User: My target is a bacterial DUF1788 domain-containing protein: MSRVSDLVDAYRAELTLTWKDNVSGGERVWMLVYPPDLERQIRHALPSMELATTQAARGWVIVDVTDDFGRWLSSHRHAEAFYEEPSDLTQSILDQFEMTLVTRIRDALNAAPGNAVVALVGIGSIFPFLRASSVIKSVDSAVTGRLLVLFPGLHDPETHSFRLLDARDGFNYRARVLDPQKDLT

My starting nanobody is: QVQLVESGGGMVQPGGSLRLSCAASGFTSKFSTTSWVRRAPGKGPEWVSTINGWLGIISYAESVEGRFTISRDNAKNTLYLQMNSLKPEDTALYYCAKAEAFEVGDVKLYWGQGTQVTVSS

The two are predicted to dock like this:
Amino acid sequence: MSRVSDLVDAYRAELTLTWKDNVSGGERVWMLVYPPDLERQIRHALPSMELATTQAARGWVIVDVTDDFGRWLSSHRHAEAFYEEPSDLTQSILDQFEMTLVTRIRDALNAAPGNAVVALVGIGSIFPFLRASSVIKSVDSAVTGRLLVLFPGLHDPETHSFRLLDARDGFNYRARVLDPQKDLT
Amino acid sequence: QVQLVESGGGMVQPGGSLRLSCAASGFTSKFSTTSWVRRAPGKGPEWVSTINGWLGIISYAESVEGRFTISRDNAKNTLYLQMNSLKPEDTALYYCAKAEAFEVGDVKLYWGQGTQVTVSS
């Protein structure tokens, strides 16, 4: 009945389909798309998605990146600039964050069982630092099972485009979209 | 052109409480990510807490969870950190930080000058 319940049902339906082995990286990426104001409710549904996944005899791994920027900044040597030049993140600095984030996600994908769903939680937190398309494309070749991306934003099926959050990170990407409405062919 | 000014620091005994404020002025986005970061003497920065204004998600470092509460008053453009059950280890210069962008990858990070918190007998 709720939008969240419908999204979970779409996820369950996708789990029951035969997983093809000879597919591109993007075809192993499942985009669960929802309005940003449902973020907490979707996260509260993760145990239901886990149960469905394990009942389908698939592994389940969560990679939560919500805090990655804050933790990365605290561990990075930029603190020495606090009093002198605190104002700007350069593209070079943001590229270092992206490399760190991508490495963490890829490591989790490589460690996951080959039949697992790896759930990427908190990708909305990378805005505005990184482009979601860059992160997803940089990790999709490491997916052996499936990558479920919890995506707070919009999807336009006519243009195959995604817009993260308030539509400030729009991109085209070919992935499986988990949609509560039946497939409209 | 965003300016951040922290206040509310001071000396307090262990177990005491303080409330830090971070007032933002200048042009600022309605939705932004704002954080508290602290630097103890002789140590590097330590992330403390974040409000993600886009997602409405609040998070805390493990060392302060259950003791500190971050909150935000959008009408006053002010970020707060309520610090309870303070320990000597919480002694630090506390900064607020705000990440603003008009497009992805063009991020400006603003920091205040900090407010000192000292927890001692």

How does it sit?

Model: All structures and binding effects here are computed, not measured. Numbering is sequential along each chain, without an antibody scheme.

The binder's CDR2 loop lies against target Glu39, Ser125 and Leu165. CDR3 covers a hydrophobic target patch including Leu89, Phe127, Pro128 and Phe129. The framework contributes too: Trp47 rests by target Gly70, and Trp111 against target Leu73 and Phe82. This design is the baseline until a mutant beats it.

User: Binder Ser59 hydrogen-bonds to target Asp67. True or false: Ser59Met and the baseline bind about equally?

Model: False; the mutant is predicted to bind worse. Methionine loses that bond and only grazes target Thr66 and Ser125. The binder shifts, and its Trp47 loses a hydrogen bond to target Ser74, suggesting that the longer side chain fits poorly.

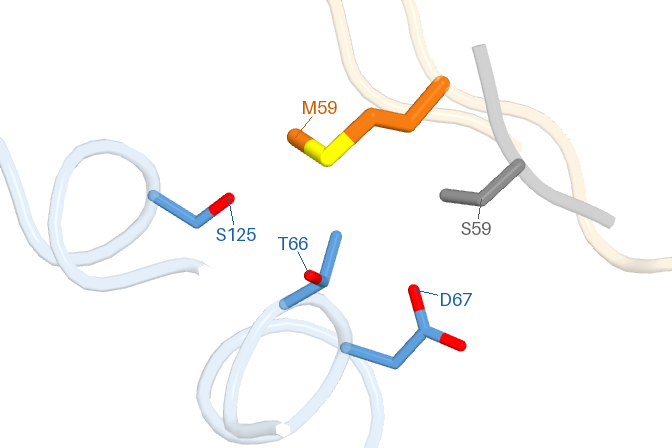
Ser59Met, with the old side chain gray, the new one orange, and target Thr66, Asp67 and Ser125 blue. Each close-up shows one of several predicted models, with close polar atoms joined by dashes; some don't hold up in repeat predictions, and the text doesn't count them.

User: Binder Leu55 touches target Glu39 and Leu165, Val104 meets target Phe127 and Arg131, and Gly105 skims target Gln91 and Pro128. How would Leu55Lys+Val104Trp+Gly105Thr change the interaction?

Model: It is predicted to weaken it. No reliable binding arrangement emerges, so contacts cannot explain why.

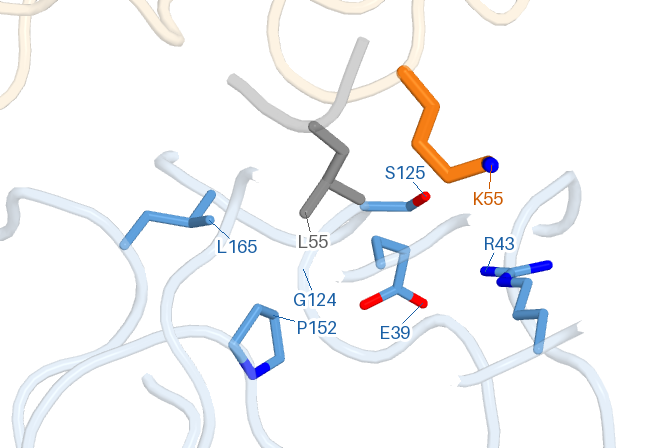
Leu55Lys beside target Glu39, Arg43 and Leu165.

User: If the baseline acquires Ser59Thr, at the serine bonded to target Asp67, which way would binding move?

Model: Probably nowhere; the prediction stays flat. Threonine rests against target Thr66 and Asp67 without the hydrogen bond, so small size may matter more than that bond.

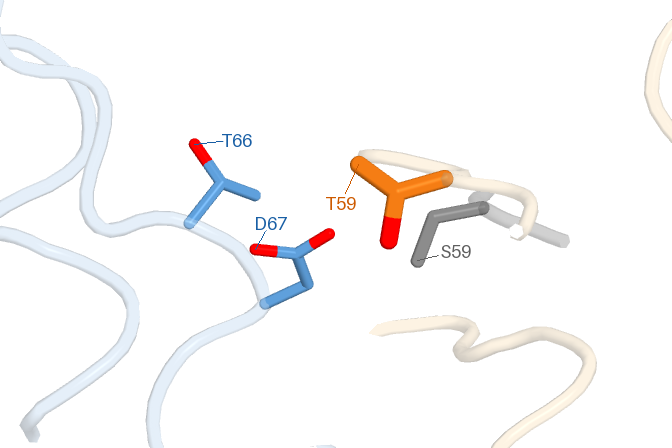
Ser59Thr beside target Thr66 and Asp67.

User: Binder Trp54 touches target Phe127 and, like Leu55, target Leu165; binder Asp106 has no lasting partner. Does Trp54Tyr+Leu55Ala+Asp106Lys improve or worsen binding?

Model: Neither; it is modelled as neutral. Tyrosine takes over leucine's contacts with target Glu39, Gly124, Pro152 and Leu165, perhaps compensating for the smaller alanine, whose backbone bonds to target Arg40. Lysine stays unengaged.

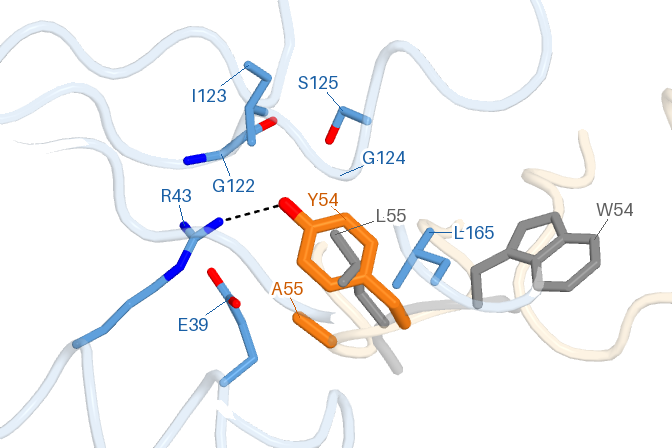
Trp54Tyr+Leu55Ala near target Glu39, Gly124 and Leu165.

User: Binder Gly53 makes no stable contact, Val104 meets target Phe127, and Leu109 touches target Leu89 and bonds backbone to backbone with target Ser87. How does Gly53Asn+Val104Ile+Leu109Tyr affect recognition?

Model: Predicted recognition is essentially the same. Asparagine finds no partner, isoleucine adds target Asp169, and tyrosine trades leucine's contacts for target Phe82. Gains and losses may cancel.

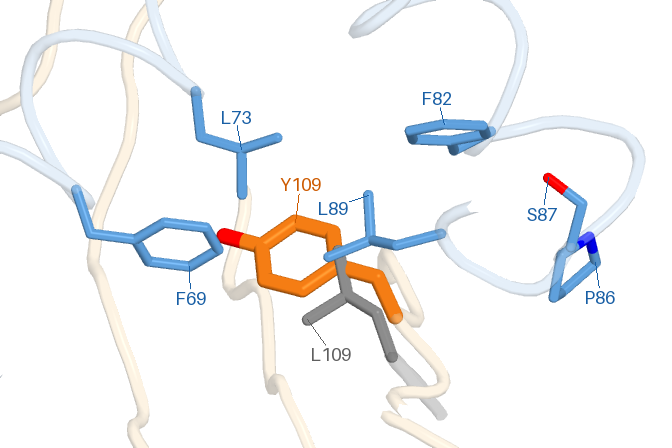
Leu109Tyr among target Phe82, Ser87 and Leu89.

User: Binder Gly105 only brushes target Gln91 and Pro128. Gly105Ala binds about as well as the baseline: true or false?

Model: True, as predicted. Alanine forms a backbone hydrogen bond with target Pro128, while binder Trp54 loses target Asp166, apparently for no net gain.

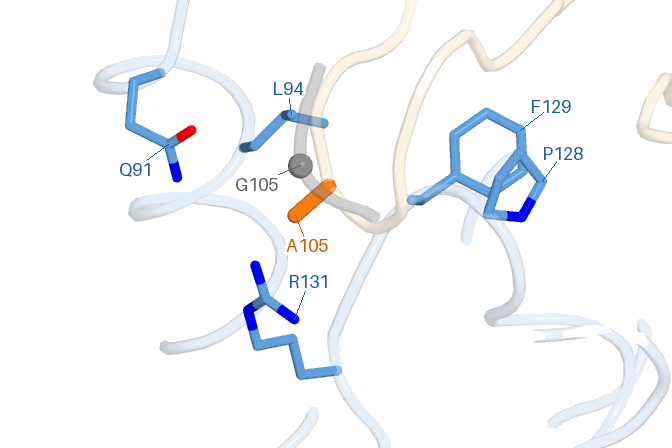
Gly105Ala near target Gln91 and Pro128.

User: Binder Trp54 and Val104 both touch target Phe127, and Leu109 touches target Leu89. What would Trp54Val+Val104Tyr+Leu109His do to the interaction?

Model: It would be expected to weaken it. The mutant cannot be placed with confidence, leaving the cause unclear.

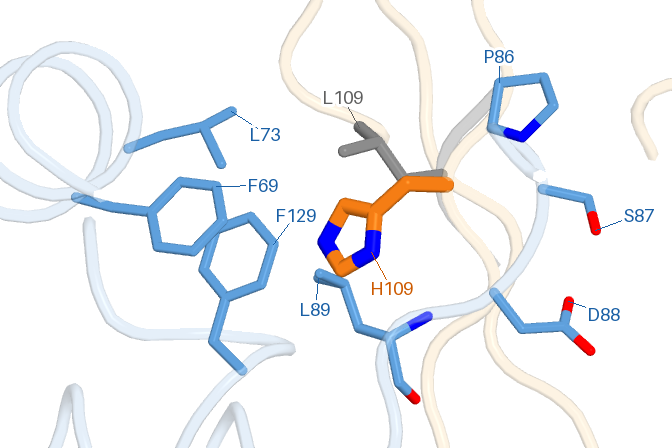
Leu109His, overlaid on the baseline's placement, near target Leu73, Ser87 and Leu89.

User: Binder Gly53 lacks a partner, Leu55 spans target Glu39 and Leu165, and Val104 meets target Phe127 and Arg131. With Gly53Asn+Leu55Ile+Val104Ile, where would binding move?

Model: Computed binding stays level. Binder Asn53 remains free, Ile55 keeps only target Leu165, and Ile104 adds target Ala167. Binder Lys30 also gains a salt bridge to target Asp166. These modest hydrophobic swaps seem tolerated.

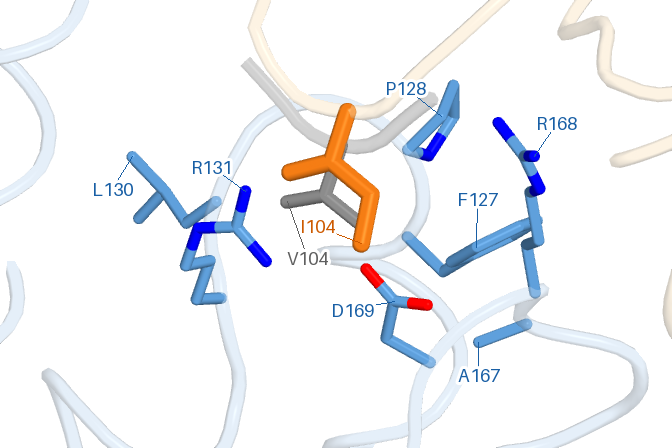
Val104Ile among target Phe127, Arg131 and Ala167.

User: Binder Ala99, Ala101 and Val107 together cover target Pro128 and Phe129. Does Ala99Met+Ala101Tyr+Val107Ile improve or worsen binding?

Model: It worsens predicted binding. Three larger side chains might crowd this patch, but there is no dependable structure to show it.

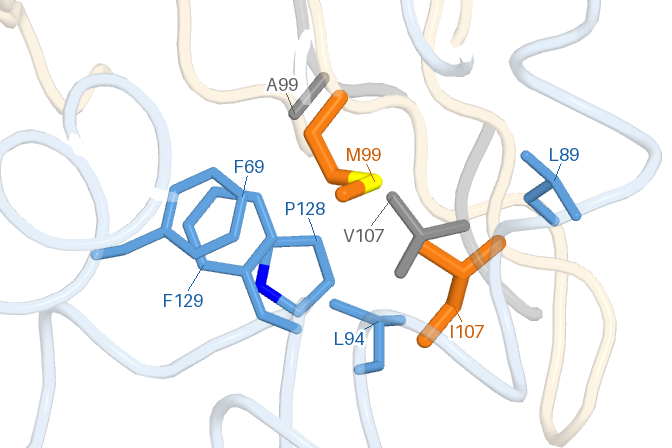
Ala99Met+Val107Ile near target Leu89, Pro128 and Phe129.

User: Next to the unengaged binder Gly53, Trp54 and Leu55 share target Leu165. Help me understand how Gly53Asp+Trp54Phe+Leu55Ile affects recognition.

Model: Modelled recognition looks unchanged. Aspartate finds no partner, phenylalanine meets target Phe127, Pro128 and Leu165, and isoleucine meets target Glu39, Gly124 and Leu165. That probably preserves enough hydrophobic coverage.

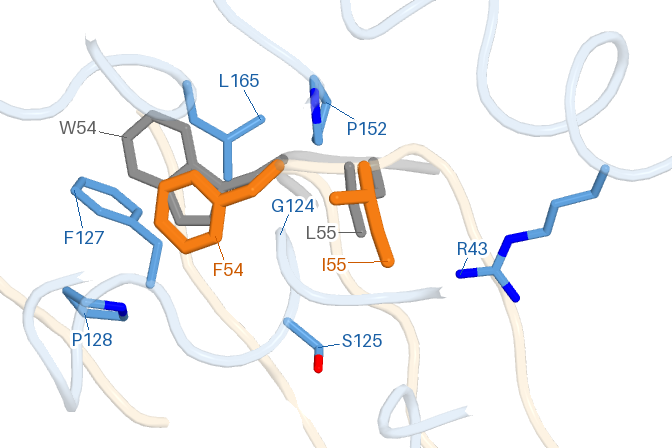
Trp54Phe+Leu55Ile near target Gly124, Phe127 and Leu165.

User: Binder Gly105 lightly touches target Gln91 and Pro128. True or false: Gly105Trp and the baseline bind about equally?

Model: True, by prediction. Tryptophan lies against target Arg131, suggesting that there is room for bulk but little reward for it.

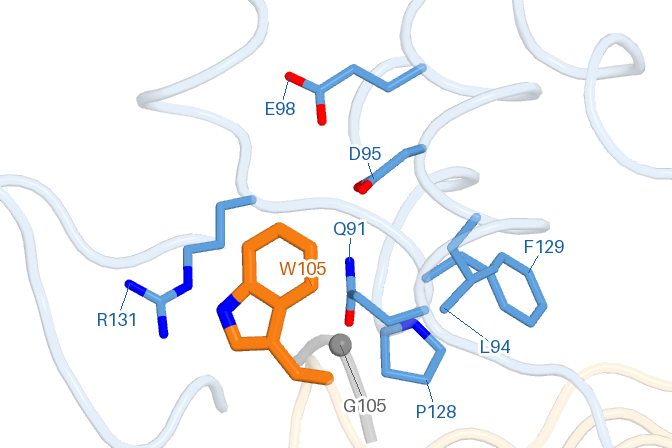
Gly105Trp near target Gln91, Pro128 and Arg131.

User: The backbone of binder Gly56 bonds to target Arg40, Ile57 touches target Glu39, and Val104 meets target Phe127. How would Gly56Tyr+Ile57Glu+Val104Tyr change the interaction?

Model: It would weaken it, by prediction. The placement is uncertain, so lost glycine flexibility or repulsion from target Glu39 are only guesses.

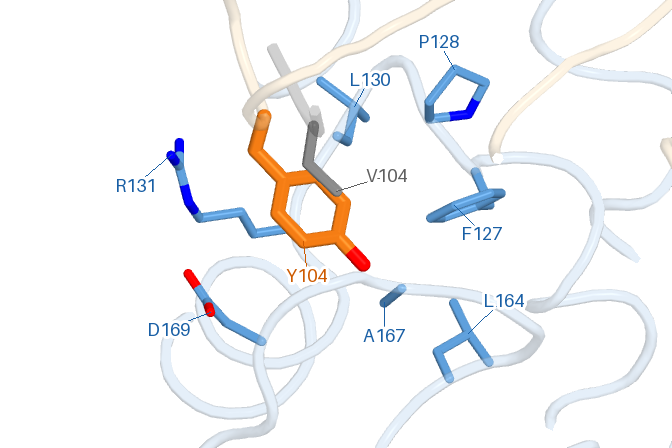
Val104Tyr near target Phe127 and Arg131.

User: Binder Trp54 and Val104 share target Phe127, and Leu109 bonds to target Ser87. If the baseline acquires Trp54Val+Val104Trp+Leu109Thr, which way does binding go?

Model: Steeply downward in the prediction, with no trustworthy contacts to inspect. Every mutant with an aromatic at binder position 104 fares worse, hinting at limited space, though each carries other mutations.

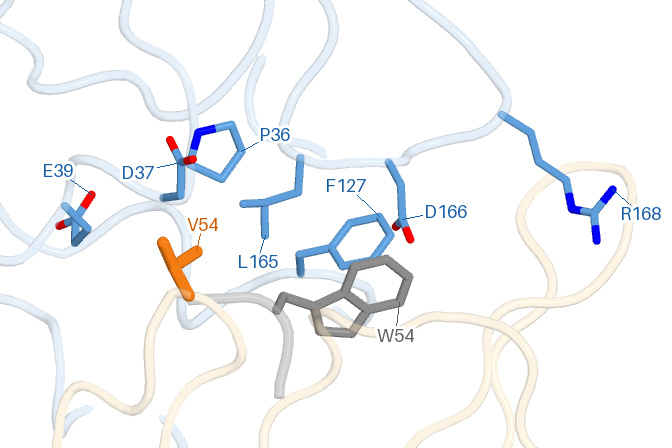
Trp54Val near target Phe127, Leu165 and Asp166.

User: Binder Thr33 has no consistent contact, Leu55 touches target Glu39 and Leu165, and Val104 meets target Phe127 and Arg131. Does Thr33Trp+Leu55Ile+Val104Ile improve or worsen binding?

Model: It greatly improves predicted binding, and this mutant becomes the baseline. From CDR1, Trp33 reaches target Phe69 and Phe129. Binder Ile55 meets target Glu39, Gly124 and Leu165, Ile104 adds target Leu130, and Val107 gains a backbone bond with target Leu89. The two isoleucines look neutral alongside Gly53Asn, so the new aromatic packing is a plausible explanation, but no mutant isolates it.

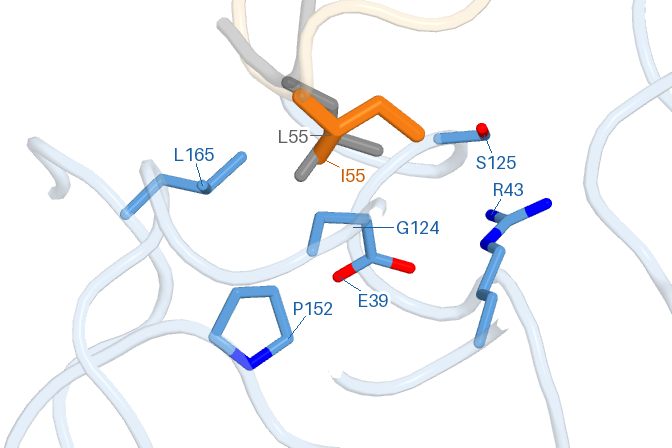
Leu55Ile beside target Glu39, Gly124 and Leu165.

User: Binder Gly105 now bonds to the backbone of target Pro128, while Lys108 and Leu109 touch target Asp88 and Leu73, respectively. What is the effect of Gly105Tyr+Lys108His+Leu109Ile on recognition?

Model: Predicted recognition is much the same, so the baseline stays. Tyrosine keeps the backbone bond and adds target Arg131, histidine hydrogen-bonds to target Asp88, and isoleucine meets target Phe69, Ser87 and Leu89. Binder Ile104 loses target Leu130. Extra contacts apparently do not guarantee a gain.

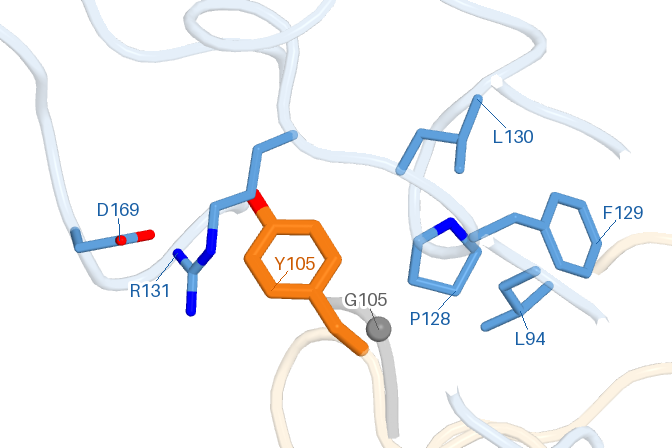
Gly105Tyr near target Pro128 and Arg131.

User: Binder Gly105 has that backbone bond to target Pro128. True or false: Gly105Arg and the baseline bind about equally?

Model: False; the mutant is predicted to bind better and becomes the baseline. Arginine keeps the bond, forms salt bridges with target Asp95 and Glu98, hydrogen-bonds to target Gln91 and lies along target Leu94. Binder Glu103 also pairs with target Arg168. Since alanine and tryptophan look neutral here in the starting design, a long, positive side chain reaching the acidic helix probably matters more than bulk.

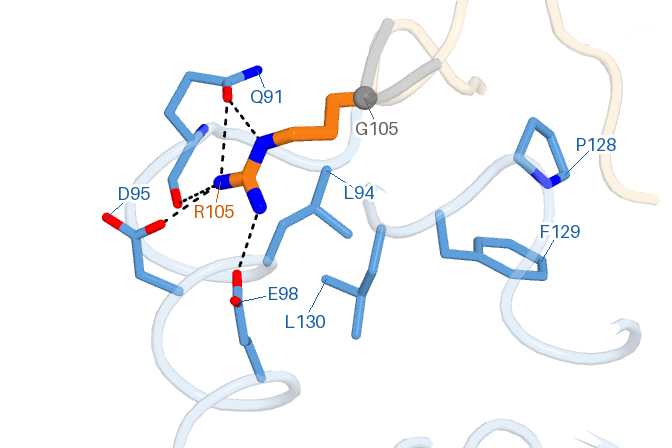
Gly105Arg among target Gln91, Asp95, Glu98 and Pro128.

User: Which design is best overall?

Model: The one carrying Thr33Trp+Leu55Ile+Val104Ile+Gly105Arg. It is predicted to bind far better than the start, with moderate confidence in its modelled interface.

Its sequence is: QVQLVESGGGMVQPGGSLRLSCAASGFTSKFSWTSWVRRAPGKGPEWVSTINGWIGIISYAESVEGRFTISRDNAKNTLYLQMNSLKPEDTALYYCAKAEAFEIRDVKLYWGQGTQVTVSS

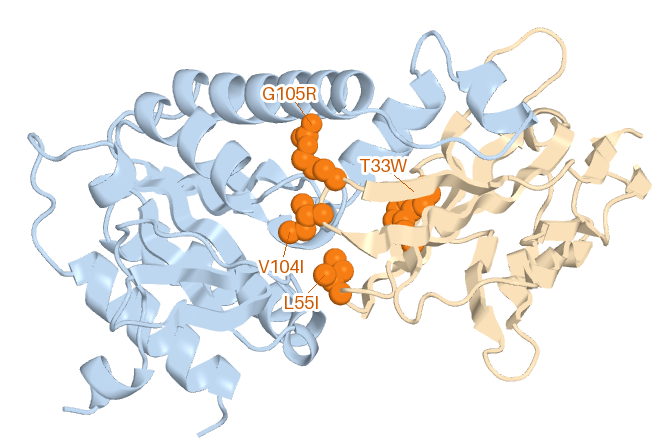
The final complex, with the target pale blue, the binder pale orange and the mutated side chains as orange spheres.

User: What does this target want from a binder?

Model: The predictions favor hydrophobic coverage around target Phe69, Phe127 and Phe129, with complementary charge nearby. On the binder, that means tryptophan at 33, a medium aliphatic residue at 104, and arginine at 105 facing target Asp95 and Glu98. They also favor keeping an aromatic at 54, a nonpolar residue at 55 and serine or threonine at 59. Binder Trp47, Val107 and Trp111 carry more of the modelled interface, though their individual contributions are untested.

They disfavor methionine at 59. Less certainly, because these mutations come in groups, they disfavor aromatics at 104, valine at 54, and enlarging 99, 101 and 107 together.